The target is bacterial tRNA pseudouridine synthase A: MRNIRLLLEYDGTRYHGWQRQLEAATIQGVLEAAVARLTQAPVAIIGSGRTDAGVHARGQVANFRTSSAIPLQAFHQGLNSLLPKDIAVLEALEAPPEFHARKSARAKTYVYRILNRPNRSPLARHYAWWLALPLDLAAMAGAAAFLPGEHDFTAFRASGSDNLNPVRRVLAATWRDEPGGWLSFTITATGFLRGMVRSLVGTLAEVGQGKAPPTKLAELLTSGARHLAGPTAPPQGLYLAEVFYENEAVSGQLSAKSED

The starting nanobody, numbered sequentially along its chain: QLQLVESGGGLVQPGGSLRLSCEASGFISLNRRMGWYRQAPGKQRELVAFIRRDGSTNYADSVKGRFTISRDNAKNTVYLQMNSLRPEDTAIYYCAKAVLFGDTLRFVTPYYWGKGTPVTVSS

The two are predicted to dock like this:
Amino acid sequence: MRNIRLLLEYDGTRYHGWQRQLEAATIQGVLEAAVARLTQAPVAIIGSGRTDAGVHARGQVANFRTSSAIPLQAFHQGLNSLLPKDIAVLEALEAPPEFHARKSARAKTYVYRILNRPNRSPLARHYAWWLALPLDLAAMAGAAAFLPGEHDFTAFRASGSDNLNPVRRVLAATWRDEPGGWLSFTITATGFLRGMVRSLVGTLAEVGQGKAPPTKLAELLTSGARHLAGPTAPPQGLYLAEVFYENEAVSGQLSAKSED
Amino acid sequence: QLQLVESGGGLVQPGGSLRLSCEASGFISLNRRMGWYRQAPGKQRELVAFIRRDGSTNYADSVKGRFTISRDNAKNTVYLQMNSLRPEDTAIYYCAKAVLFGDTLRFVTPYYWGKGTPVTVSS
């Protein structure tokens, strides 16, 4: 039994998230169907984490088990020929039997993009949150500076989430501006609650709009008062950028193209 | 600790060469998208070289033909070979993990940084 690991990029715009659903197009469902065509057997694909409807990924990781003997490149090039153009396999490799895309993950990085300029962008409408009025980037950076460390993120999880442990460890959280009104929030943590990043960005945006002081973020980490958090940021600005795993530097060959 | 650590910087005369290294501690892999950035005094950080998972590279026009980014996956190390150095290459050099936003936008967004290594080019 082989354990195949995939690195995935996808535009989430047309999908009802990662998680397979009976009557909605999802990333997992489309990917499972494509693998099943290739191997001629049903497959269950494990993602490192669920992305919500409309959320994108630059580096989602998934794995599945198969008894198929087809070459590894078929799980890269062959899958890409079967998948819709808004989903791509960037690499495939043979993983150790114990590798599990979710359980083996040590950390993840998300990026949230805001386009902060007076005019909206039709070309970027599915790929950023447009905010017309100027944001105070220094205030947002000051608020984000409270995030590193272990905190109770109860105030920033999706309503209806029954995750018993709301404590997560944030390794880094920063804002950066770029030419043309682009702002990027990057956050790396050992784990995330459902809706956590979009909820954090919602409060950070209120700080940037001058509707709350930067210390509101610290107060919410202490109080857990979810009803006082800012509105959840829209999904189209959010990207799963990378999932980190132990011992990747010593892994064997990957399915990348030959450079010789 | 989860860190990217640059080394190999120093003082060099114009026309000289340096080789910078970027290593990672812990579970950070350097086998995907990586960039070298630099920040001269009073200026913003700028991307100077970028390498993808498949080994393809891009360079800023100011360093093209003089700088080479490379990677050794077995050592989990990314390098910047800097040749024909000029005084305007004086800067703190940082390695970073980055993401490409691939619709119509060409921006590379760094999301995890090293501490930097200083390079001074002067006689």

All structures and binding outcomes here come from computation, and none from measurement.

Is there any binding benefit from the binder edits F27P and P110L?

Prediction: None; the pair is a large liability. In the starting design, F27 in CDR1 rests against target R106, A107, F244 and E246, while P110 in CDR3 meets target R176. The variant cannot be placed reliably, so its contacts are unknown. Losing the aromatic ring may matter, as may changing where prolines constrain the loops.

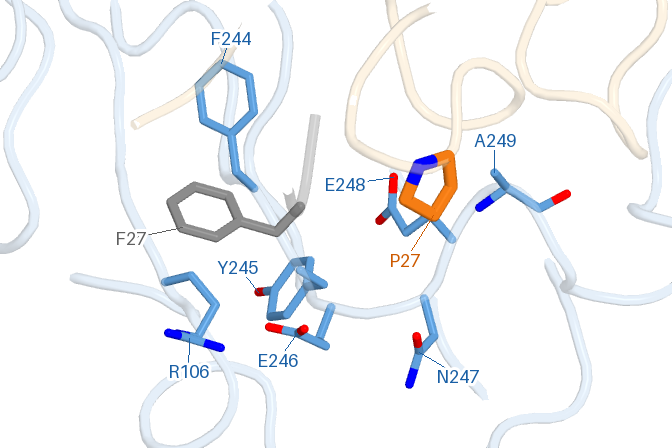
F27P, overlaid on the earlier pose near target R106, F244 and E246, with the old side chain gray, the new one orange and target residues blue. Each close-up shows one of several predicted models, with close polar atoms joined by dashes; a bond that most other predictions lack is treated as absent in the text.

Do R32N and G102K leave binding better or worse than in the starting design?

Prediction: Far worse. R32 in CDR1 touches target L7 and forms a salt bridge with E248, though it sits near the target's positive R5. G102 in CDR3 only grazes target R58. No dependable pose emerges, but a lysine there could crowd or repel that arginine.

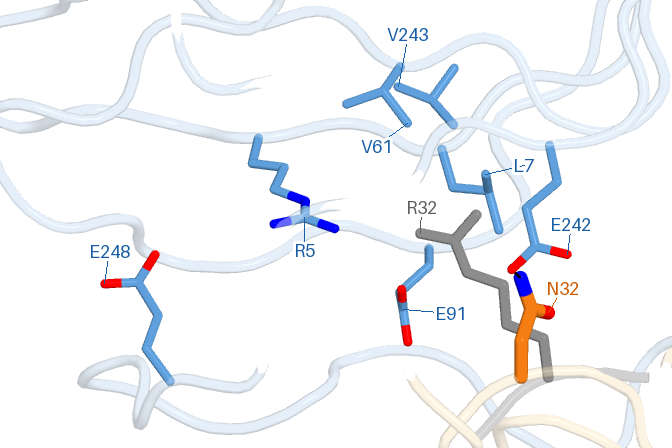
R32N among target R5, L7, E242 and E248.

In the model, do F27E and K97S tighten or loosen the complex?

Prediction: They loosen it greatly, leaving no clear binding arrangement. K97 in CDR3 pairs with target E242 and lies against F244, which binder F27 also touches. Removing a positive charge and adding a negative one near target glutamates is plausibly costly, though the two effects cannot be separated.

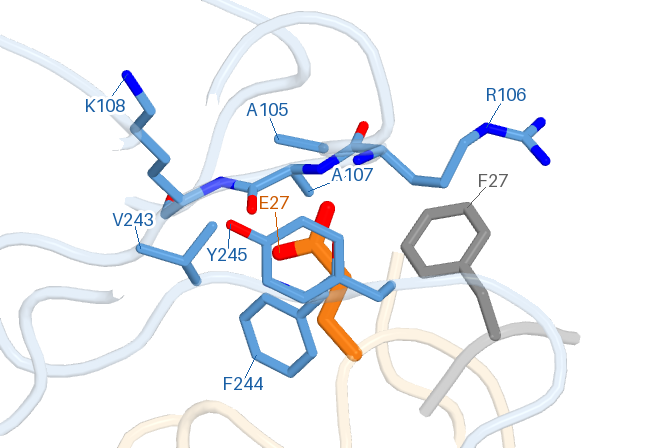
F27E, overlaid on the earlier pose beside target R106, A107 and F244.

Would the variant with K97H and L105F, both in CDR3, hurt the binder's grip?

Prediction: Yes, severely, and its placement becomes uncertain. Binder L105 has no lasting contact to lose, whereas K97 has its salt bridge to target E242. Histidine, shorter and mostly uncharged, is probably a poor substitute, but the added phenylalanine could also interfere.

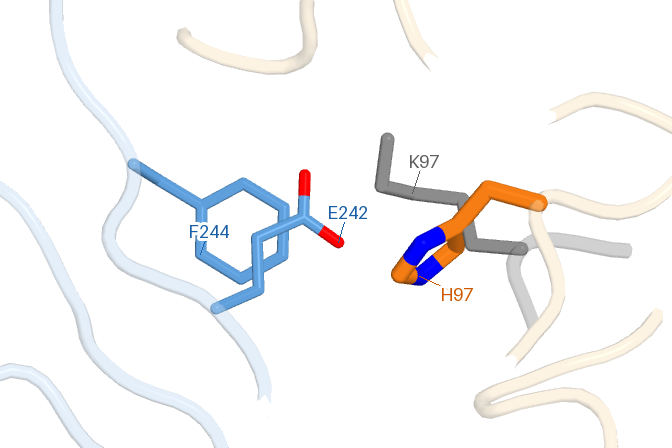
K97H beside target E242 and F244.

Does R32N alone bring any binding benefit?

Prediction: None; it is a liability. The edit removes the charge that pairs with target E248, and the model settles on no trustworthy pose. Relief from repulsion by target R5 apparently does not compensate in this sequence.

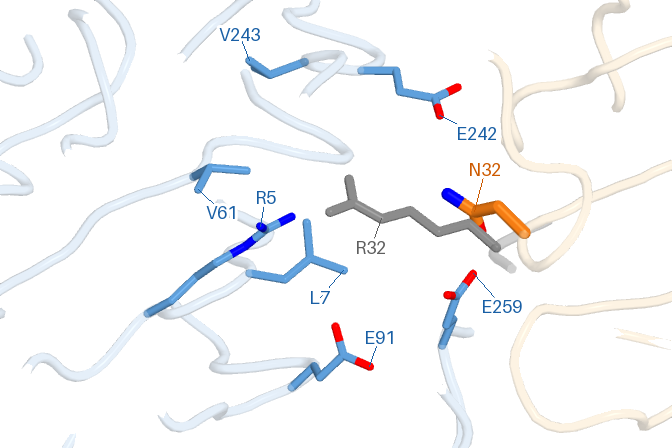
R32N with target R5, L7, E91 and E242.

Is binding better or worse with the CDR3 edits F101W and T109H?

Prediction: Much worse. Binder F101 nestles against target V111, R113 and Y239, and binder T109 hydrogen-bonds to target E178. Both replacements are bulkier and may not fit, although there is no reliable structure to confirm this.

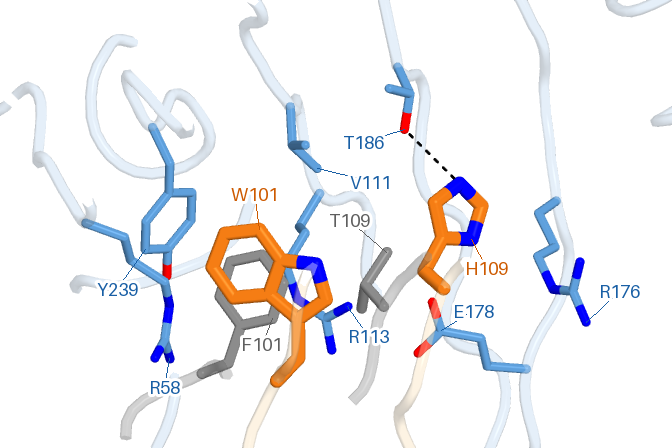
F101W and T109H near target V111, R113, E178 and Y239.

Does the modelled complex tighten or loosen with D103N and F107Y in CDR3?

Prediction: It loosens. Binder D103 has no consistent partner, and F107 leans on target E178. These modest edits remove a charge and add a hydroxyl. With the new pose uncertain, the contacts do not explain the loss.

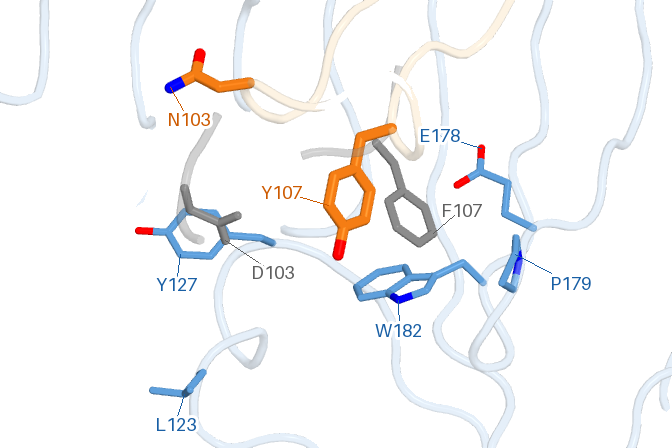
F107Y and D103N with target E178, P179 and W182.

Would combining R32N with L100A hurt the binder's hold on the target?

Prediction: No, it would improve it, and this variant replaces the start as the best design so far. The binder shifts, and N32 hydrogen-bonds to target E242, giving up the arginine's contacts with L7 and E248 and its closeness to R5. A100 in CDR3 keeps the backbone hydrogen bond to target R58, while binder R33 gains a bond to the backbone of target A241.

Since R32N alone is predicted to weaken binding, L100A makes the difference in this setting, perhaps because a smaller side chain lets the binder reseat. Its effect without R32N is untested.

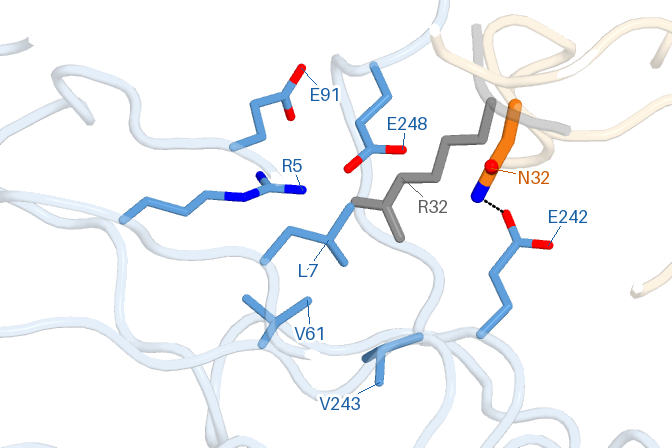
R32N shown against target R5, L7, E242 and E248.

With R32N and L100A carried forward, is anything gained from F27Q?

Prediction: Nothing; it is a major liability. Binder F27 lies against target R106, A107 and F244, and with glutamine no convincing pose remains. This single edit suggests that the patch needs a broad, nonpolar surface, which also fits the poor showing of the proline and glutamate variants.

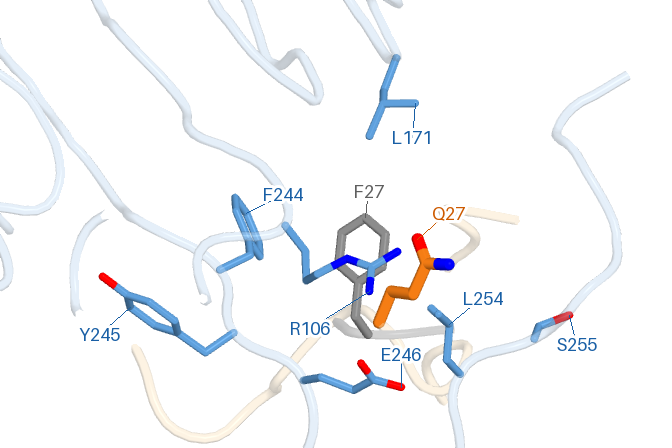
F27Q, overlaid on the earlier pose near target R106, F244 and E246.

Do R33S in CDR1 and R106P in CDR3 leave binding better or worse than in the best design so far?

Prediction: Neither; binding looks about equal, and the edits are not kept. Binder S33 loses the bond to target A241, and P106 gives up a faint touch on target E178 and P179. As the pose moves, binder S29 leaves target E248 and binder N32 loses its bond to target E242. The contacts do not show what offsets these losses.

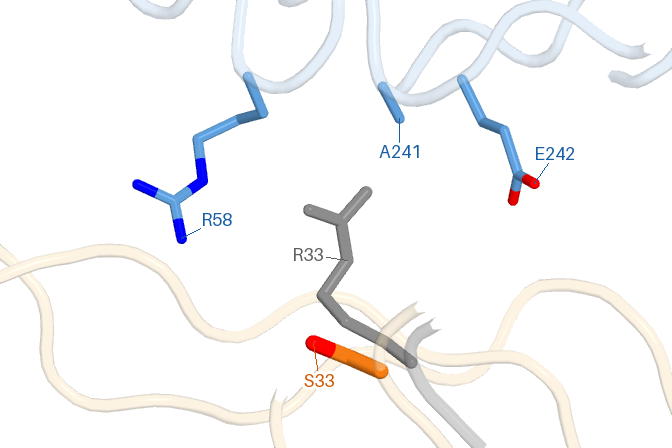
R33S near target R58, A241 and E242.

In the model, do the binder edits R106P and Y111L tighten or loosen the complex?

Prediction: They loosen it sharply, and the binder's position is unresolved. Y111 in CDR3 covers target T109 and T186 and hydrogen-bonds to E242. Leucine has neither the ring nor the hydroxyl. Because R106P is tolerated alongside R33S, Y111L is the likelier cause, though it is not tested alone.

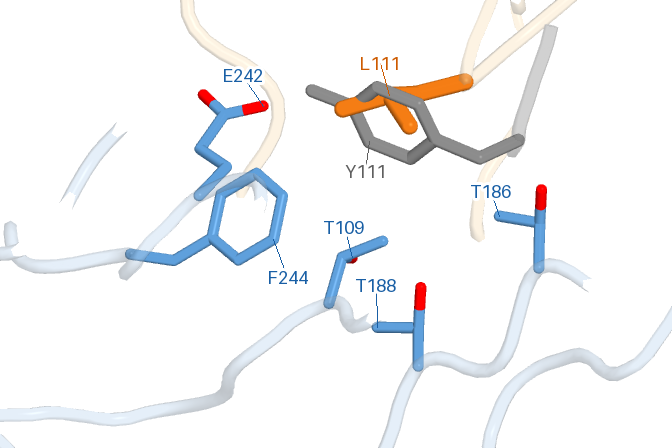
Y111L beside target T109, T186 and E242.

Would the variant with R53K and F101L weaken the binder's grip?

Prediction: Yes, by a wide margin. R53 in CDR2 forms a salt bridge with target E91 and touches L7, while binder F101 sits on target V111, R113 and Y239. The edits preserve charge and hydrophobic character, yet yield no credible pose, so reach and shape may matter at one or both sites.

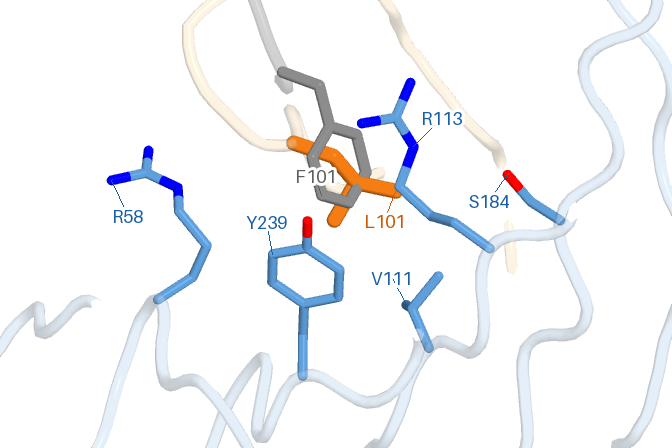
F101L among target V111, R113 and Y239.

Is there any binding benefit from R33D?

Prediction: Yes, a computed benefit, making this the best design so far. The pose shifts, the bond to target A241 disappears, and binder S29 parts from target E248. Binder D33 only brushes target R58, so direct contacts explain little. A negative charge may suit the surroundings of that arginine, consistent with the lack of gain in the variant carrying neutral serine.

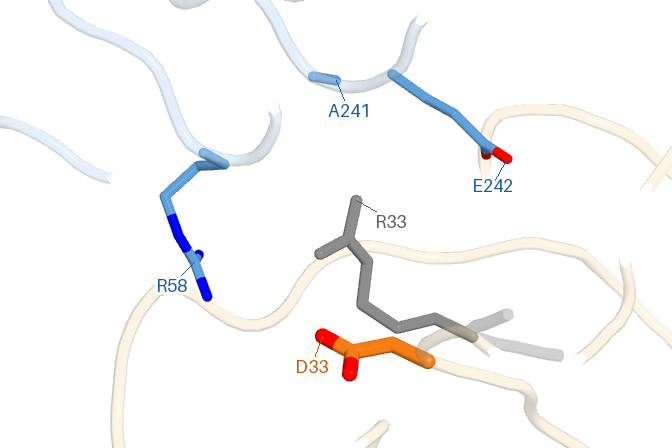
R33D with target R58, A241 and E242.

With R33D also carried forward, does the Y111N variant hold the target better or worse than the best design so far?

Prediction: Worse, so the tyrosine stays. Binder N111 still touches target T186 and finds a hydrogen bond to T188, but loses target T109 and the bond to E242. Binder Y112 also leaves target A172. Elsewhere, binder D33 forms a salt bridge with target R58, and binder N32 and F101 settle against target E242 and R58, respectively. These gains apparently cannot replace what the tyrosine provides.

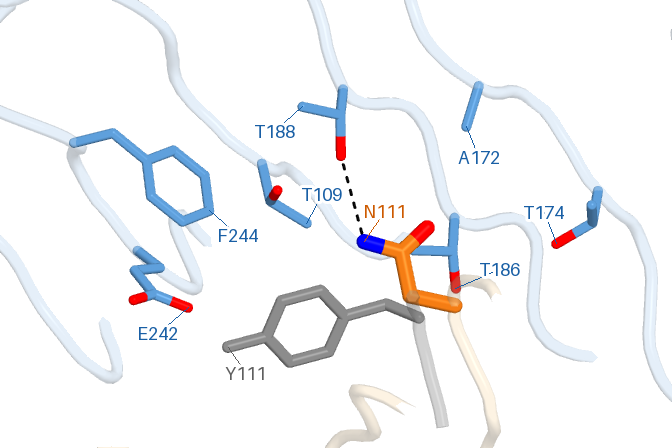
Y111N near target T109, T186, T188 and E242.

The best design overall carries R32N, R33D and L100A. It is predicted to bind far better than the start, with moderate confidence in its modelled interface.

Its sequence is: QLQLVESGGGLVQPGGSLRLSCEASGFISLNNDMGWYRQAPGKQRELVAFIRRDGSTNYADSVKGRFTISRDNAKNTVYLQMNSLRPEDTAIYYCAKAVAFGDTLRFVTPYYWGKGTPVTVSS

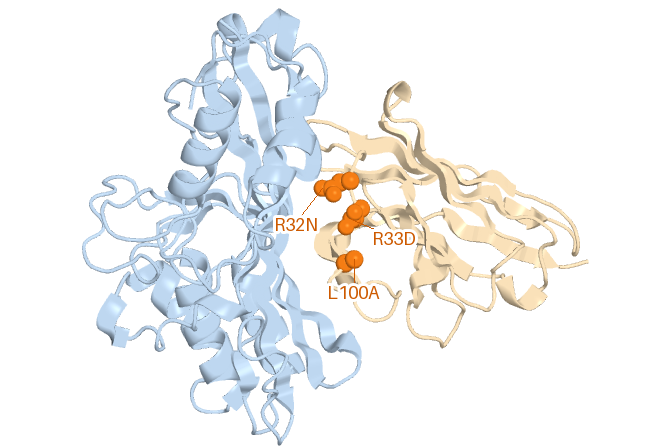
The whole final complex, with the target pale blue, the binder pale orange and the side chains changed by R32N, R33D and L100A as orange spheres.

Against this target, the predictions favor aromatic side chains at three binder positions, facing mostly strand residues: F27 on target R106, A107 and F244; F101 on target V111, R113 and Y239; and Y111 on target T109 and T186. Single edits support F27 and Y111, while the case for F101 rests on paired edits.

They also favor partners for the target's glutamates. Binder K97 and R53 supply positive charges to target E242 and E91, respectively. Binder N32 and Y111 hydrogen-bond to target E242, and binder T109 to target E178. Near target R58, the preferred binder has an acidic D33 and a small A100, the latter together with N32.

The predictions argue against replacing the binder's rings at 27 and 111 with polar amides, and against using N32 without A100. Less certainly, because the edits come in pairs, they discourage removing the charge at binder position 97, resizing F101 or placing lysine at 102.